# Mutating a nanobody against an Actinomycetes contact-dependent growth inhibition immunity protein

The target, a contact-dependent growth inhibition system immunity protein from Actinomycetes: MTTVDPTRSLEDLEGHHWGEAPDGATRLVATAHGLRRKPIGELTVEDLRLLISQRVGLFHLVPIALDVLQNDPMAEGDMYEGDLLRAVLRSGPDFWAANTDLLQRLHTVIDAIADPPKWLTTDLLPALESP

The starting nanobody, numbered sequentially along its chain: QVQLQESGGGLVQAGGSLRLSCTASGRTYLIETIGWFRQAPGKDREFVAAIAWRGSRTDNAGSVKGRFTISRDNAKNTVYLQMNSLKPEDTAVYYCAASELDPYPTEEEVDYWGQGTQVTVSS

Folding the sequences together gives this model.
Amino acid sequence: MTTVDPTRSLEDLEGHHWGEAPDGATRLVATAHGLRRKPIGELTVEDLRLLISQRVGLFHLVPIALDVLQNDPMAEGDMYEGDLLRAVLRSGPDFWAANTDLLQRLHTVIDAIADPPKWLTTDLLPALESP
Amino acid sequence: QVQLQESGGGLVQAGGSLRLSCTASGRTYLIETIGWFRQAPGKDREFVAAIAWRGSRTDNAGSVKGRFTISRDNAKNTVYLQMNSLKPEDTAVYYCAASELDPYPTEEEVDYWGQGTQVTVSS
């Protein structure tokens, strides 16, 4: 688990400045550009969901998201209960292969859910085990 | 990876109703948002309505708000567009559309398209 200065942004931490969103960018793309400049400690549940679902900043954000999920596994951004958890689950096989400690944390979070929704147990957990 | 199949289009008189269906198959767990776009002859494709694949969130274009209702049957991997109080201006090809990432997809953010189903509203 990496501990980072919460006043720094992803753009600072990664050393890669995206700059302004391109002309004609979708709302989703423009939002992601802005969020990369936001202090990482100020990112909301929805901010984390949006960035992680696009696989932006995973090495810095997944540990933070797991901290949120340890306290509330079904934390909800702007979409539905558990939307942050779904975004984390879909970080990708390469990420999980490289971060087995975080994968173990993810399983601990999931095991703590008393009445998991059907979409989690029947669809996403089996897909997590597939390449 | 995901296939979308529409049905339910047809000819209807103004003031009438139709229900469109869209069945998703394949790796449907990839879907985050599913819904409908439409394209009238000579016009750009426009958003109609969307529903989150999980949860209960829905969104409708202003032009159809109050007249069209989107719903989902999880057991059948099917979404429905109930179209009431139809007007000649609703005449278009209606496309089922799904996005893996975007809760509010524009046409450019749609990852999967159906083939479309024609809706014709006569005056």

All structures and binding effects described here were computed, not measured.

## Step 1. R54I

The CDR2 mutation R54I was predicted to diminish binding. The binder's R54 had hydrogen-bonded to target Y80 and lain against Y80, R86 and W119. Isoleucine, shorter and unable to donate that bond, gave no reliable model of the complex, and the starting design remained the running best.

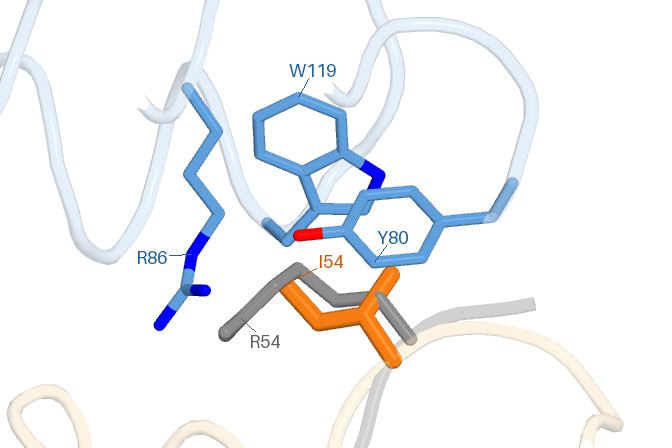
Binder mutation R54I beside target Y80, R86 and W119, with the old side chain gray, the new one orange and target residues blue. Each close-up shows one of several predicted models, with close polar atoms joined by dashes; the text goes by what most predictions agree on, which may be fewer bonds.

## Step 2. T33I, R54Y, D102G

Combining T33I (CDR1), R54Y (CDR2) and D102G (CDR3) gave a poorer predicted binder. The binder's T33 had made no lasting contact, whereas R54 had met target Y80, R86 and W119, and D102 had touched target L28. The variant could not be placed with confidence, leaving the cause unresolved.

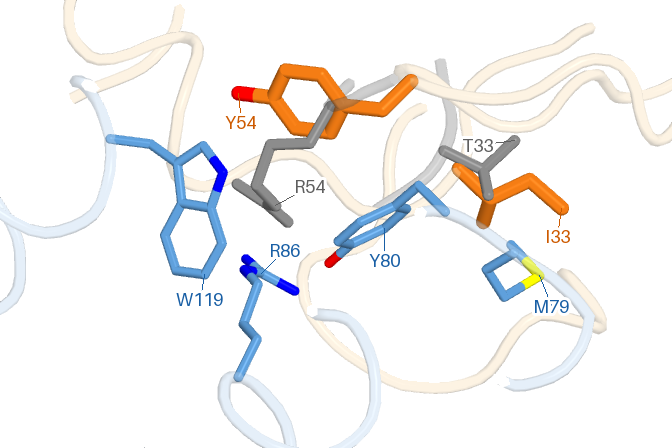
R54Y and T33I, shown with target M79, Y80, R86 and W119.

## Step 3. A52V

With A52V in CDR2, the nanobody was predicted to bind much more tightly. Alanine had not consistently reached the target, but valine rested against M79 in a target loop, and the binder settled into a different position. The extra methyl groups probably improved the hydrophobic fit to methionine. This became the running best.

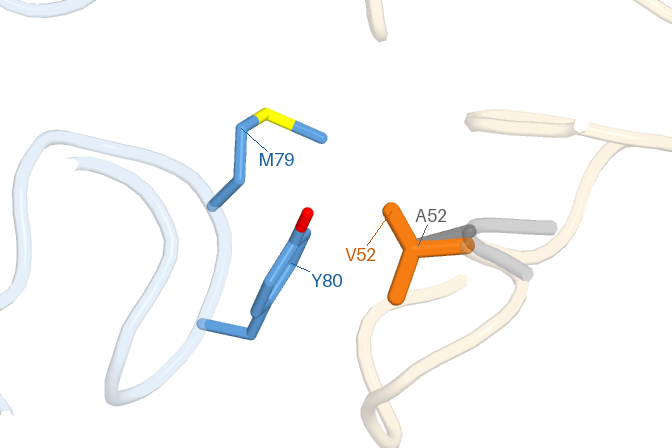
A52V, shown with target M79 and Y80.

## Step 4. R54Y, T106E, E109D

The predicted effect of R54Y with the CDR3 mutations T106E and E109D was negative. Binder Y54 kept arginine's neighbors but not its hydrogen bond to target Y80. The new E106 reached target T26 and the backbone of R27, while the shorter D109 gave up a bond to the target L28 backbone. Binder E32 gained a salt bridge to target R49 but lost packing against Y80 and R86. No single mutation could be blamed.

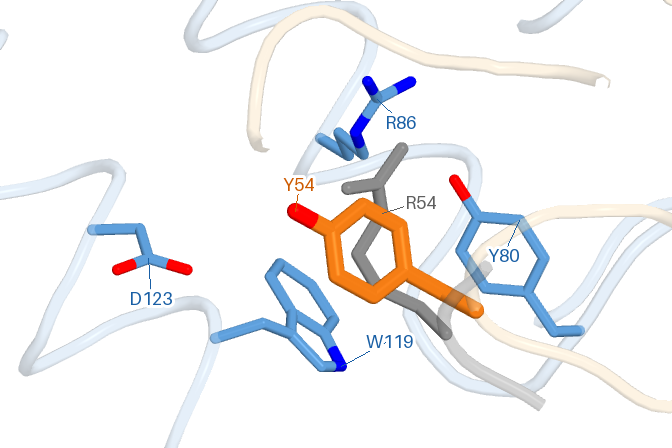
R54Y, shown with target Y80, R86, W119 and D123.

## Step 5. E32M, R54N, R57Y

Together, E32M (CDR1), R54N and R57Y (both CDR2) were predicted to diminish binding sharply. Binder E32 had formed a salt bridge with target R86, E32 and R54 had hydrogen-bonded to target Y80, and R57 had bonded to the target D78 backbone. Replacing all these charged side chains plausibly dismantled that network, although no dependable complex emerged to confirm it.

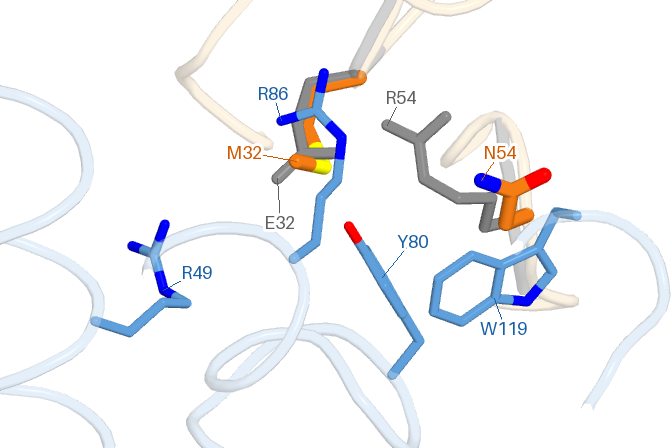
E32M and R54N laid onto the earlier design's pose, with target R49, Y80, R86 and W119.

## Step 6. R54Y

R54Y alone produced a much poorer predicted binder. Tyrosine removed a positive charge from beside target R86, still lay against Y80, R86 and W119, and hydrogen-bonded to target D123. However, the bond to Y80 disappeared, as did binder E32's packing against Y80 and R86. Those losses apparently outweighed the gains.

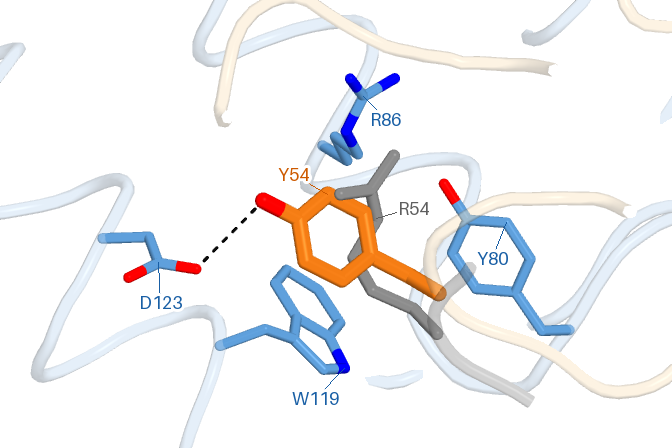
R54Y, shown with target Y80, R86, W119 and D123.

## Step 7. T33L, D102G, E109D

T33L, D102G and E109D were jointly predicted to boost binding. Binder residue 33 stayed clear of the target, G102 surrendered aspartate's salt bridge to target R27, and D109 lost the bond to the target L28 backbone. Elsewhere in CDR3, however, L101 formed a backbone hydrogen bond to target R49, Y104 met target L28 and E108 met target T26. The loop may have settled more favorably, though no one mutation could be credited. All three entered the running best.

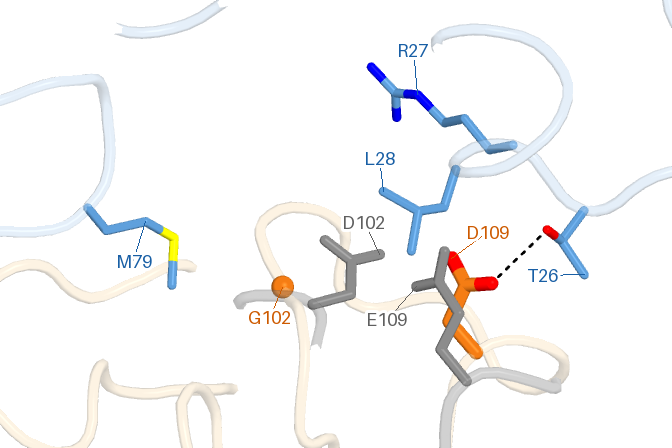
E109D and D102G, shown with target T26, R27, L28 and M79.

## Step 8. T106E

T106E alone had a positive predicted effect. Threonine had made no persistent contact, whereas glutamate lay along target T26 and R27, where a loop enters a helix, and hydrogen-bonded to the R27 backbone. Its reach probably explained the gain, despite the loss of binder L101's bond to target R49. The mutation joined the running best.

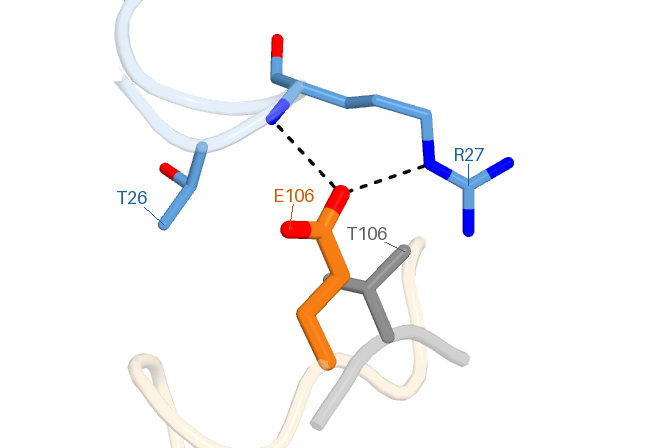
T106E, shown with target T26 and R27.

## Step 9. V52I, R54S, P103V

A variant carrying V52I, R54S and the CDR3 mutation P103V was predicted to bind far more weakly. Binder V52 and P103 had both contacted target M79, while R54 had engaged Y80, R86 and W119. No trustworthy arrangement was found. Serine's short reach was a plausible cause, but so was a disturbed fit around M79.

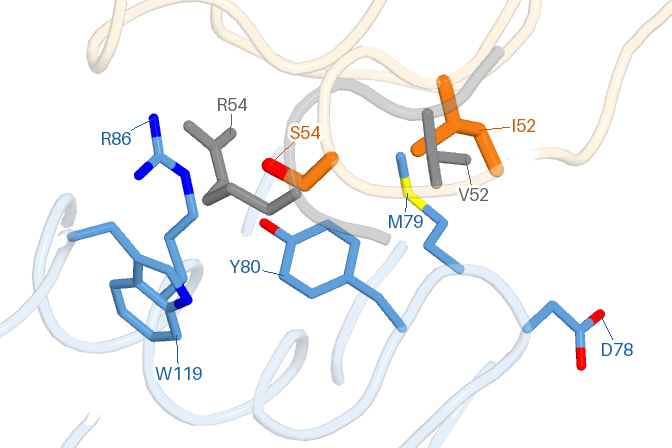
R54S and V52I, shown with target D78, M79, Y80, R86 and W119.

## Step 10. I31H, R54L, Y104I

The predicted effect of I31H (CDR1), R54L and Y104I was strongly negative. Binder I31 had only grazed target R86, and histidine held no contact. L54 still touched target Y80 and W119 but lacked the hydrogen bond, while I104 lost tyrosine's contacts with target R27 and L28. The binder moved, gaining contacts at target M79 but breaking the bonds from its Y29 to R86 and its R57 to D78.

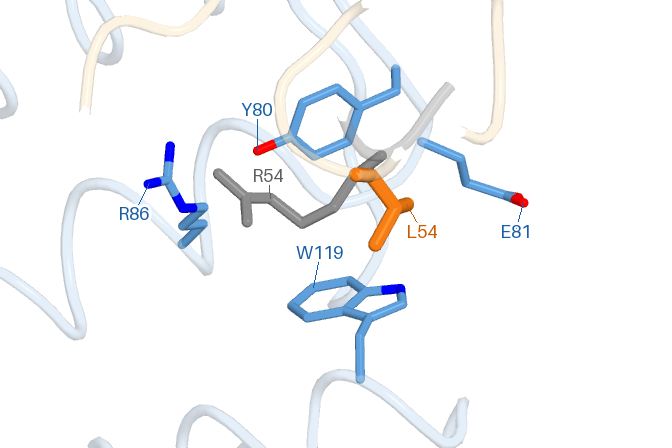
R54L, shown with target Y80, E81, R86 and W119.

## Step 11. R57Q

R57Q left predicted binding essentially unchanged. Glutamine preserved the hydrogen bond to the target D78 backbone, also bonded to the M79 backbone and rested against that residue. A neutral donor therefore seemed sufficient here, but the running best kept its arginine.

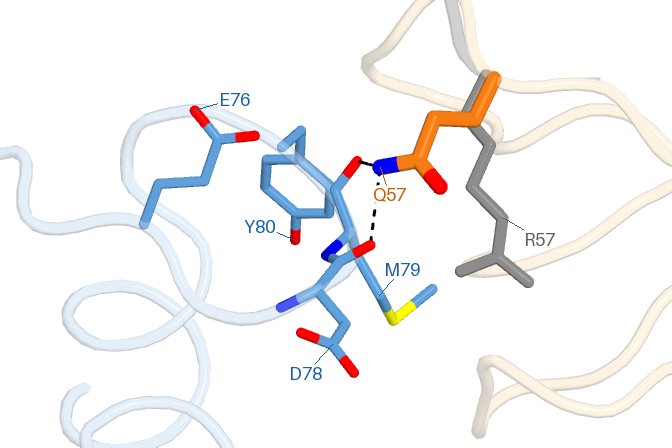
R57Q, shown with target E76, D78, M79 and Y80.

## Step 12. R54Y

Applied to the updated running best, R54Y was predicted to diminish binding. Tyrosine again exchanged the hydrogen bond to target Y80 for one to D123, and binder V52 now touched Y80. E32 kept its packing this time, which pointed to arginine's own bond to Y80 as a likely source of its advantage.

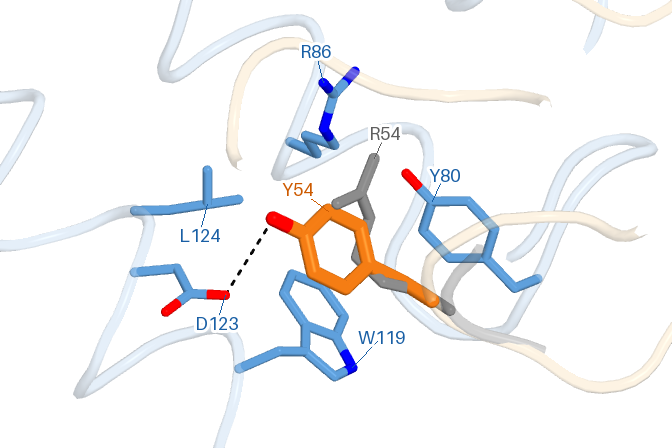
R54Y, shown with target Y80, R86, W119, D123 and L124.

## Step 13. Y104L

Y104L in CDR3 made a far poorer predicted binder. The tyrosine had lain against R27 and L28 on a target helix. Leucine held neither, and neighboring binder P103 lost contact with target M79. The larger, flat ring probably both covered the helix and steadied CDR3.

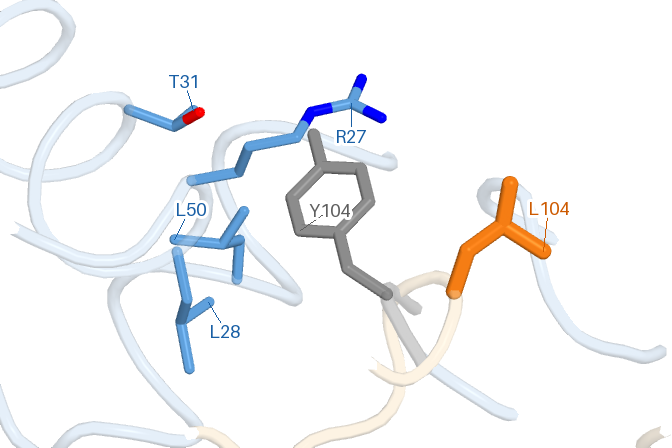
Y104L, shown with target R27, L28, T31 and L50.

## Step 14. E106N

With E106N, the nanobody was predicted to bind more weakly. Asparagine still touched target T26 but lost both the packing against R27 and the bond to its backbone. Being shorter and uncharged, it presumably suited this arginine-bearing site less well.

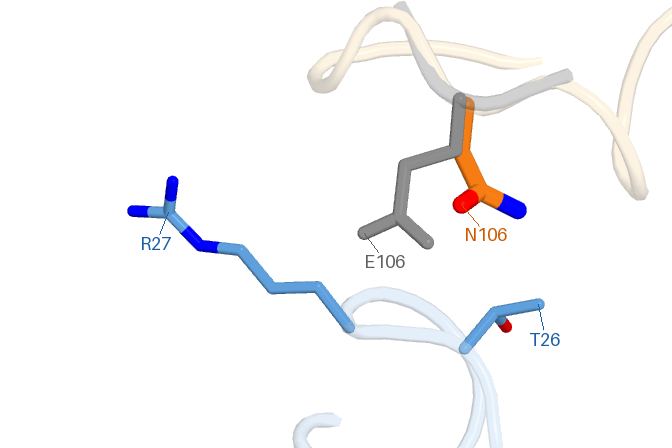
E106N, shown with target T26 and R27.

## Step 15. G102L, Y104T, E106D

The CDR3 mutations G102L, Y104T and E106D had a large negative predicted effect. Binder L102 kept the backbone bond that glycine had made to target R49 and added contacts with M79 and Y80. However, T104 only brushed target L28, D106 touched T26 but not R27, and binder L101 left target S53. Aspartate retained the charge yet missed R27, suggesting that length mattered, although the individual effects were not separated.

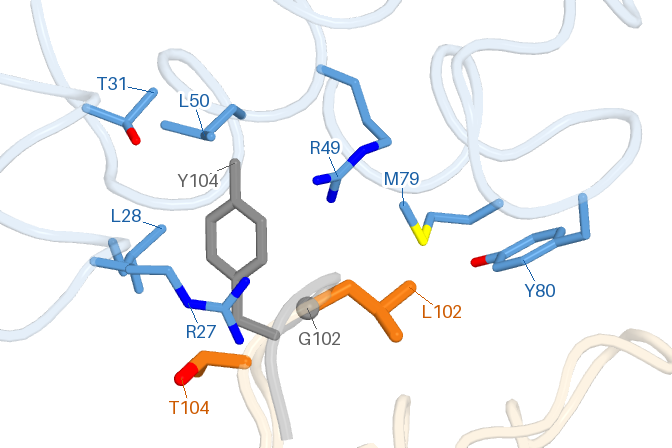
G102L and Y104T, shown with target R27, L28, T31, R49, L50, M79 and Y80.

## The final design and what the target favored

The overall best came from step 8, carried T33L, A52V, D102G, T106E and E109D, and was predicted, with a confidently modelled interface, to bind much more tightly than the starting nanobody.

Final sequence: QVQLQESGGGLVQAGGSLRLSCTASGRTYLIELIGWFRQAPGKDREFVAAIVWRGSRTDNAGSVKGRFTISRDNAKNTVYLQMNSLKPEDTAVYYCAASELGPYPEEEDVDYWGQGTQVTVSS

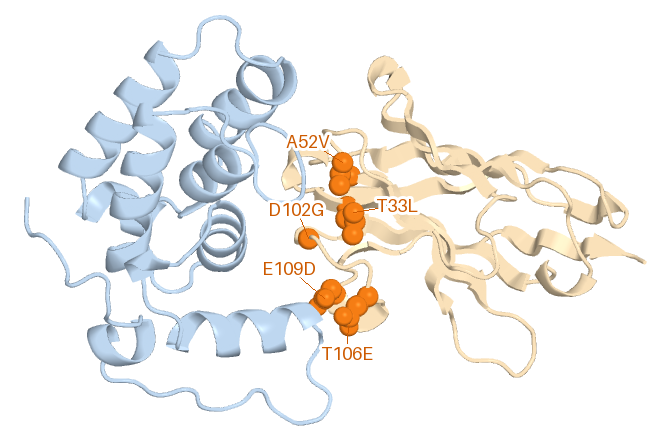
The final complex, with the target pale blue, the binder pale orange and side chains that differ from the start as orange spheres.

Around target Y80, R86 and W119, the predictions favored arginine at binder position 54, long enough to lie against these residues while hydrogen-bonding to Y80. Every variant replacing it fared worse, despite its proximity to the positive R86. Binder E32 supplied a salt bridge to R86, though it was never mutated alone. Target M79 suited compact hydrophobic partners, V52 and P103, while the D78 backbone accepted either arginine or glutamine at binder position 57.

At target T26, R27 and L28, the predictions favored an aromatic ring at binder position 104 and a long, acidic glutamate at 106, with binder L101 and G102 engaging the nearby helix bearing R49, S53 and Q54. They argued against replacing R54, shrinking Y104 or shortening E106, even in variants that gained contacts elsewhere.